The binder studied here covers a patch of β-strands and adjoining loops on a pyridoxamine 5'-phosphate oxidase family protein from Streptomycetaceae. The patch mixes aliphatic and aromatic side chains with polar ones, and the binder, a helical miniprotein of 94 residues, meets it with its second and third helices. All structures and binding outcomes described below come from computational prediction, not from measurement.

Target sequence: MAAWADREASRHRTELDRAESLRLLGSVSLGRIVFTQDALPAIRPVNHLLHHGEVIIRTHEGAALTSLTEHAEAQGVVVAYEADAIDPATHCGWSVVVTGYCHLVTDPADLAHYEALLHPWTDHRMSHALRIRPHLVTGVRLSPRRDAPERR

Starting binder sequence: NMREIAERKLRYIKRVINILARRSPRLREKLYLVGDFIQLVFEPFEDKLDEYENEDDDDEELERDVEFLFEVFLFTYRETKRYLRKVIRELRNQ

The two are predicted to dock like this:
């Protein structure tokens, strides 16, 4: 019990500002989108890139989120998006969550551009792209504490 | 005002959920989860609004956060209504 509590207390937690959070989000290509399905949260791992402060993901026709976004043309749909890089041995690193509106990308030039930049993790054809505009951004960094006694 | 609108909608939607949960044992647990979820969406809005209302100065960032959280609640409310209409249709077709 005490050893478990000591490991938890040894990490230093820092809130990140918006600019650093988005920079970190853009430094990785795997994340998780959280959306609403039948009035409850659903989550799916996806590939992303950050482009002009917006999260871009590719998806296939008929995916639940793609279909929902097609029906919510005026405002899009509200989603959250999380990405992280946390060392599984030390549990140090960072995590970023953005919350905002998700829209279907409809401009063919934008779609072609994003298809060239995104590398799908499956060999299925990805015919659609979604754009998430972050409204709320929350970032945290977990760091080791330096040389200070943790339990004074 | 935003608080009165959200509180009224939350009370209404939870009342409908309770009525439907009594009528459908098969869907009861899911309906209660749906009610709990929209409650959890309401709470961050209420907390942020309380924070905003307690500030002496106008805080534009805080106001924008309140407005966005209100929109998130309204979106969740609309999605909950859509699901409840589906449940009502299913019960009528039994």
């Amino acid at each position: 019990m005490a050893a478990w509590a000591d490991r938890e207390a040894s990490r230093h937690r820092t809130e990140l500002d918006r600019a650093e959070s988005l920079r970190l989000l853009g430094s990785v290509s795997l994340g998780r989108i959280v959306f609403t399905q039948d009035a409850l949260p659903a989550i799916r791992p996806v590939n992303h890139l950050l482009h002009h402060g917006e999260v871009i993901i590719r998806t296939h026709e008929g995916a639940a989120l793609t279909s929902l976004t097609e029906h919510a043309e005026a405002q899009g749909v509200v989603v959250a998006y999380e990405a992280d890089a946390i060392d599984p041995a030390t549990h140090c690193g960072w995590s970023v969550v953005v919350t905002g509106y998700c829209h279907l990308v409809t401009d063919p030039a934008d779609l072609a551009h994003y298809e060239a930049l995104l590398h799908p993790w499956t060999d299925h054809r990805m015919s659609h792209a979604l754009r998430i505009r972050p409204h709320l951004v929350t970032g945290v960094r977990l760091s080791p504490r330096r040389d200070a006694p943790e339990r004074r | 005002n935003m608080r009165e609108i959200a509180e009224r909608k939350l009370r209404y939607i939870k009342r409908v959920i309770n009525i439907l949960a009594r009528r459908s044992p098969r869907l009861r647990e899911k309906l209660y989860l749906v009610g709990d979820f929209i409650q959890l969406v309401f709470e961050p809005f209420e907390d942020k609004l309380d924070e905003y209302e307690n500030e002496d100065d106008d805080d534009e960032e805080l106001e924008r956060d309140v407005e966005f959280l209100f929109e998130v609640f309204l979106f969740t409310y609309r999605e909950t209504k859509r699901y409840l209409r589906k449940v009502i249709r299913e019960l009528r077709n039994q």

Each variant is built from, and compared with, the parent sequence, meaning the best design up to that point.

## Variant 1: position 75

Given tyrosine in place of the binder's Phe75, binding is expected to improve. Both rings rest on the target's strand residues Val77 and Val78 from the third helix. The added hydroxyl may suit a partly exposed site, but no new contact accounts for the gain. Tyr75 is carried forward.

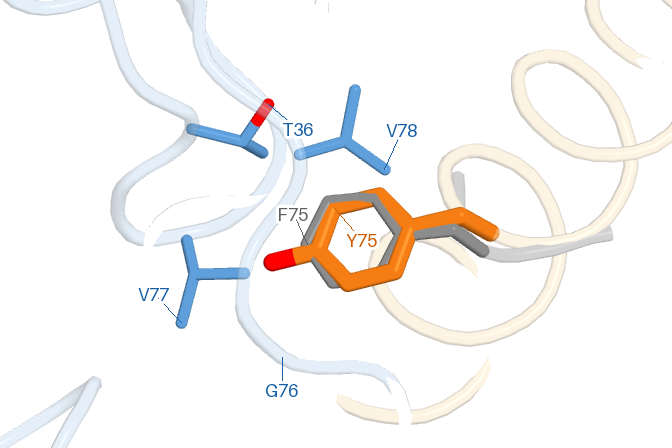
Tyrosine (orange) in place of Phe75 (gray), with the target's Thr36, Gly76, Val77 and Val78 in blue. Only one of the repeated predictions is pictured each time, with dashes for its possible hydrogen bonds; a bond that most other predictions lack is treated as absent in the text.

## Variant 2: position 75

Compared with the parent sequence, valine in place of Tyr75 is predicted to bind far worse. No reliable binding arrangement emerges. Valine is hydrophobic but short and branched, and probably cannot span the target's Val77 and Val78 as the ring does. Tyrosine stays.

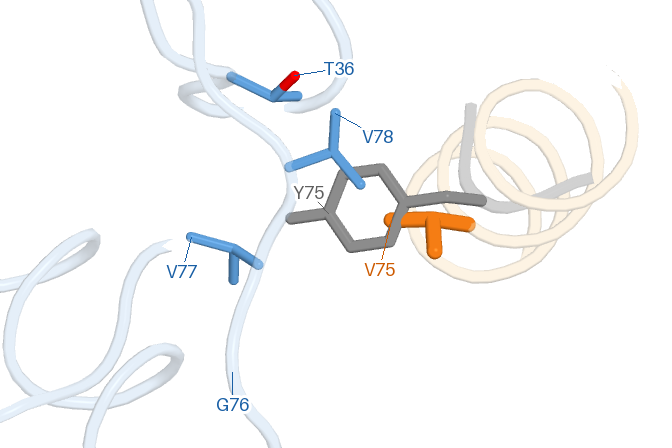
Valine in place of Tyr75, near the target's Thr36, Gly76, Val77 and Val78.

## Variant 3: position 86

Methionine in place of Lys86 leaves the binder's predicted potency about the same. The lysine, late in the third helix, forms a salt bridge with the target's loop residue Asp38, whereas methionine finds no lasting partner. The binder's Glu79 also loses its contact with the target's Thr36. The salt bridge seems to contribute little, as is common for charge pairs exposed to water. The substitution is not adopted.

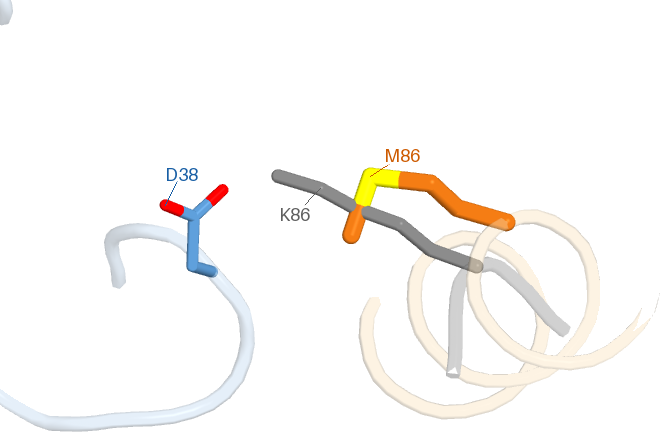
Methionine in place of Lys86, with the target's Asp38.

## Variant 4: position 68

If methionine were put in place of Phe68, binding would probably be severely compromised. This third-helix phenylalanine lies across the target's strands, against Thr99, Gly100, Tyr101, His135 and Leu136, and the variant has no dependable placement on the target. Glycine's lack of a side chain leaves room for a flat ring, which flexible methionine may fill poorly. Phe68 is retained.

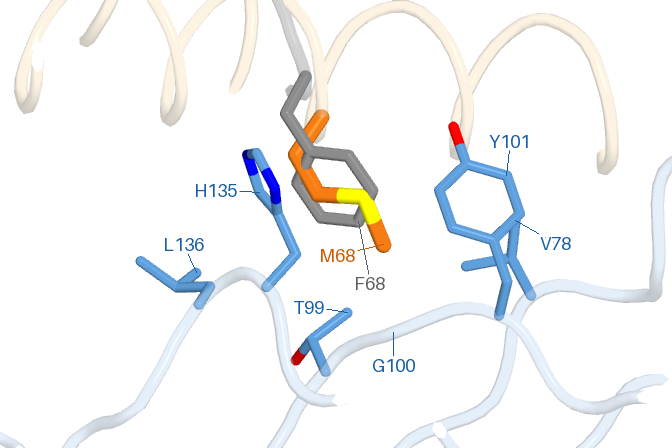
Methionine in place of Phe68, with the target's Val78, Thr99, Gly100, Tyr101, His135 and Leu136.

## Variant 5: position 34

Leucine in place of Val34 greatly impairs modelled binding. From the second helix, valine sits against the target's Ala39 and Leu40, while the leucine variant cannot be positioned with confidence. Both side chains are hydrophobic, so the likely difficulty is leucine's extra length in a close-fitting space. Valine remains.

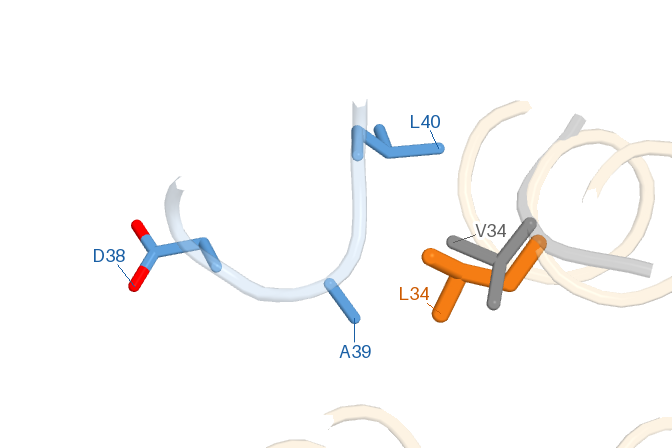
Leucine in place of Val34, beside the target's Asp38, Ala39 and Leu40.

## Variant 6: position 76

Carrying asparagine in place of Thr76, the binder is predicted to bind better than the parent sequence. Threonine makes no persistent contact from this third-helix position, but asparagine hydrogen-bonds to the target's strand residue Thr36. Its amide extends farther than the threonine hydroxyl, plausibly just enough to meet that partner. Asn76 joins the parent sequence.

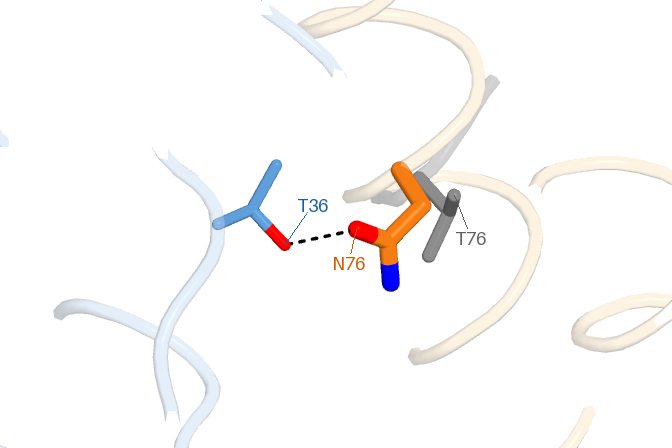
Asparagine in place of Thr76, with the target's Thr36.

## Variant 7: positions 37 and 72

Given methionine in place of both Phe37 and Val72, binding is expected to be much diminished. In the parent sequence, Phe37 on the second helix covers the target's Ala39, Leu40 and Pro41, and Val72 on the third meets the target's Val78. The variant yields no trustworthy complex. Flexible chains may fit less well than the ring and the compact valine, but the loss cannot be assigned to either substitution. Neither is kept.

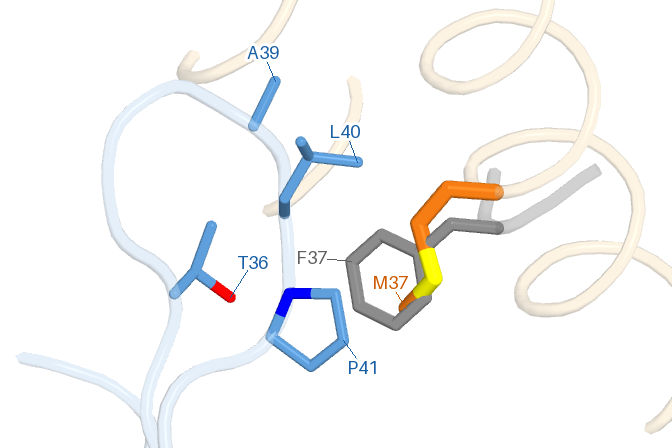
Methionine in place of Phe37, with the target's Thr36, Ala39, Leu40 and Pro41.

## Variant 8: position 68

Relative to the parent sequence, asparagine in place of Phe68 binds far worse in the prediction. The ring's packing across the target's Thr99 to Tyr101, His135 and Leu136 gives way to an uncertain placement. Since a small amide and a hydrophobic methionine both fare poorly, the site appears to need a broad, rigid face. Phenylalanine stays.

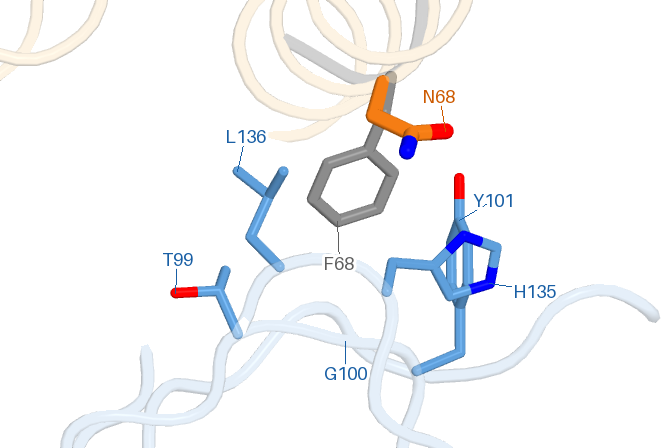
Asparagine in place of Phe68, laid onto the earlier design's pose, with the target's Thr99, Gly100, Tyr101, His135 and Leu136.

## Variant 9: position 33

Arginine in place of Leu33 makes the binder more potent, as modelled. By this stage the second-helix leucine only grazes the target's Leu40, and arginine does the same, so the contacts do not explain the improvement. A charged side chain may simply suit a position at the rim of the interface. Arg33 is carried forward.

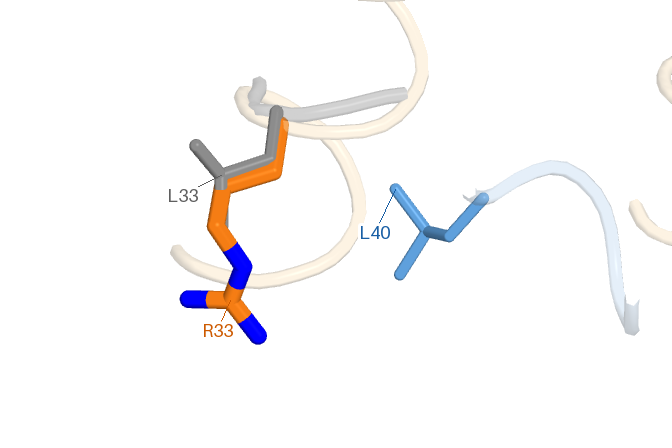
Arginine in place of Leu33, with the target's Leu40.

## Variant 10: position 79

If aspartate were put in place of Glu79, binding would probably be weakened. Both acids lie against the target's Thr36 from the third helix, and aspartate adds a hydrogen bond to the backbone of the target's Ala39. The contacts thus give no reason for the decline, although aspartate is generally less favorable within a helix. An added hydrogen bond does not guarantee a better design, and Glu79 is retained.

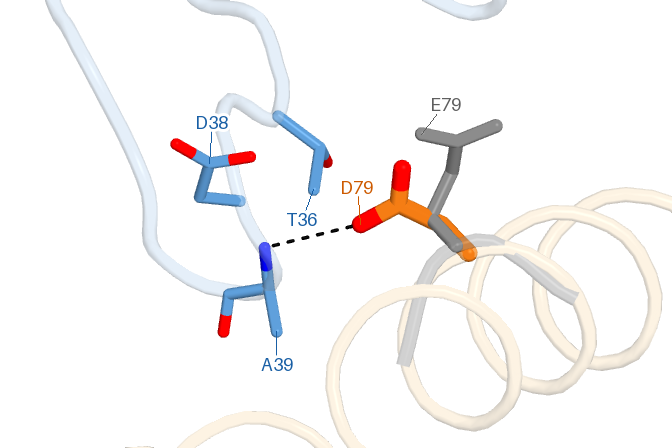
Aspartate in place of Glu79, with the target's Thr36, Asp38 and Ala39.

## Variant 11: positions 40 and 44

Serine in place of the binder's Leu40, together with aspartate in place of its Pro44, improves predicted binding. Neither second-helix position holds a steady contact with the target before or after. The benefit is presumably indirect, perhaps through the shape of the helix, since proline disrupts helical hydrogen bonding. Neither substitution can be credited alone, and both enter the parent sequence.

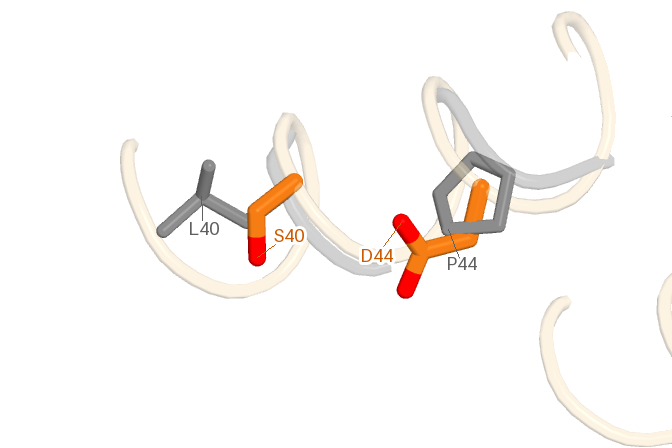
Serine and aspartate in place of the binder's Leu40 and Pro44, with no target residue close enough to be drawn.

## Variant 12: positions 69 and 79

Carrying phenylalanine in place of Leu69 and aspartate in place of Glu79, the binder is expected to bind far worse than the parent sequence. Leu69, on the third helix, just brushes the target's Leu136, and Glu79 rests on the target's Thr36. The variant has no credible docked position. Asp79 alone gives a smaller predicted loss in an earlier parent sequence, so the bulky ring may add crowding, though it is never tested separately. Both substitutions are discarded.

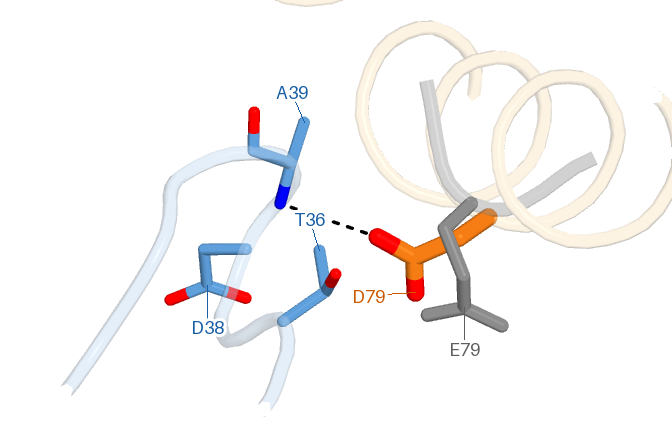
Aspartate in place of Glu79, with the target's Thr36, Asp38 and Ala39.

## Variant 13: position 75

Given aspartate in place of Tyr75, binding is expected to fall sharply. The ring that covers the target's Val77 and Val78 is gone, and the binder's placement becomes unreliable. A short, charged side chain offers these valines little nonpolar surface and would be costly to shield from water. Tyrosine stays.

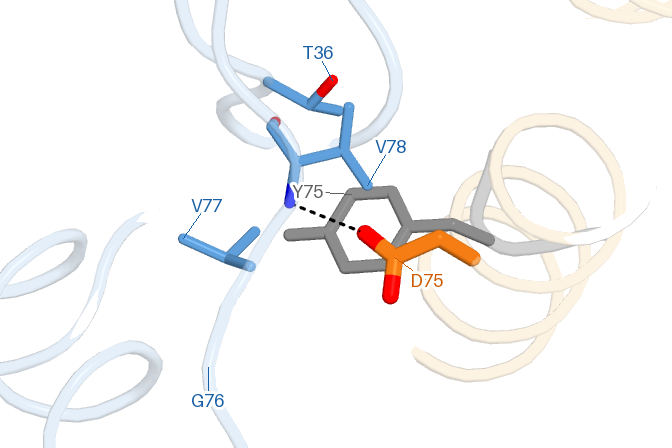
Aspartate in place of Tyr75, near the target's Thr36, Gly76, Val77 and Val78.

## Variant 14: position 75

Compared with the parent sequence, tryptophan in place of Tyr75 is predicted to bind far worse. It still lies on the target's Val77 and Val78, so the contacts leave the loss unexplained. Taken together, the variants here suggest a space suited to a single six-membered ring, for which the indole may be too wide. Tyr75 is retained.

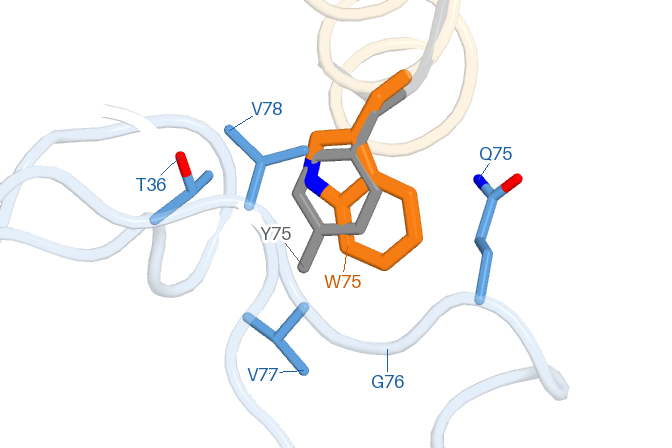
Tryptophan in place of Tyr75, with the target's Thr36, Gln75, Gly76, Val77 and Val78.

## Variant 15: position 37

Tyrosine in place of Phe37 leaves the binder about equally potent in the prediction. The ring keeps its contacts with the target's Leu40 and Pro41 but no longer meets Ala39. The preserved aromatic packing probably explains the tolerance, while the hydroxyl brings no evident advantage. The parent sequence keeps phenylalanine.

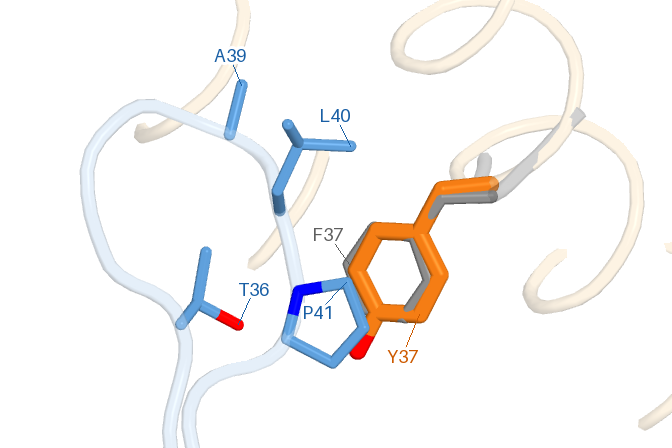
Tyrosine in place of Phe37, with the target's Thr36, Ala39, Leu40 and Pro41.

## Variant 16: position 76

If histidine were put in place of Asn76, binding would probably suffer. Both residues hydrogen-bond to the target's Thr36, so the presence of that bond does not decide the outcome. The bulkier imidazole may fit or orient less well than the amide. Asparagine remains.

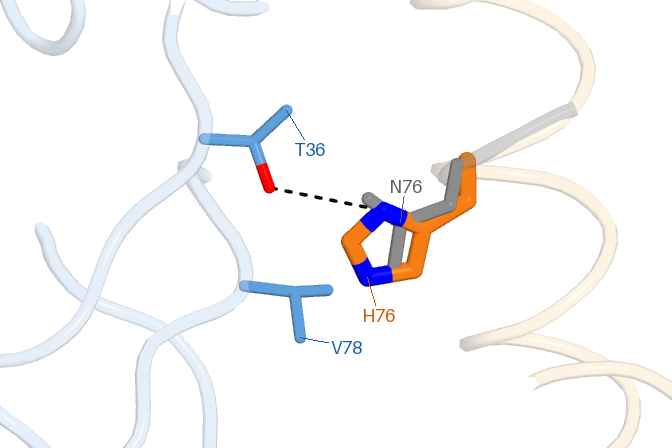
Histidine in place of Asn76, with the target's Thr36 and Val78.

## The resulting design

The best design overall is variant 11, which differs from the start by Arg33, Ser40, Asp44, Tyr75 and Asn76. It is predicted to bind far better than the starting binder, and its interface is modelled with confidence.

Final binder sequence: NMREIAERKLRYIKRVINILARRSPRLREKLYRVGDFIQSVFEDFEDKLDEYENEDDDDEELERDVEFLFEVFLYNYRETKRYLRKVIRELRNQ

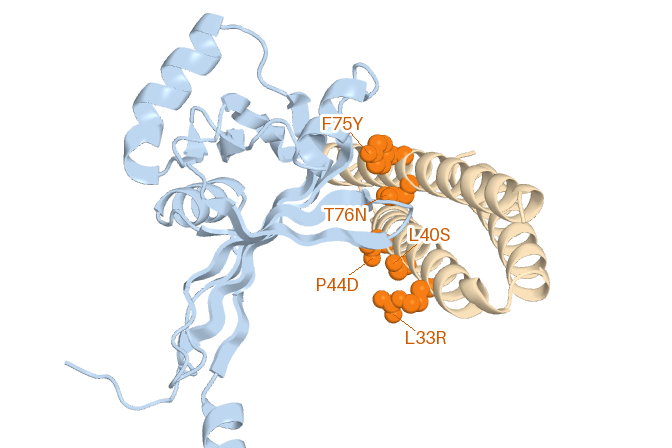
The whole final complex, with the target in pale blue, the binder in pale orange and the side chains that differ from the start as orange spheres.

## What the target asks of a binder

The predictions favor a closely fitted hydrophobic interface on the target's strands. The binder's position 68 calls for phenylalanine over the target's Gly100 and its neighbors. Position 75 calls for a six-membered ring, preferably tyrosine, over the target's Val77 and Val78, with the binder's Val72 alongside. Against the target's Ala39 to Pro41, the predictions favor compact valine at binder position 34 and accept phenylalanine or tyrosine at 37. Near the target's Thr36, they prefer asparagine at 76 and glutamate at 79.

The periphery appears more permissive. The binder's Lys86 salt bridge seems dispensable, while arginine at 33 and the pairing of Ser40 with Asp44 are favored without gaining contacts. The substitutions to avoid, on these predictions, are methionine or asparagine at 68, leucine at 34, valine, aspartate or tryptophan at 75, histidine at 76 and aspartate at 79, as well as methionine at both 37 and 72 and the pairing of Phe69 with Asp79.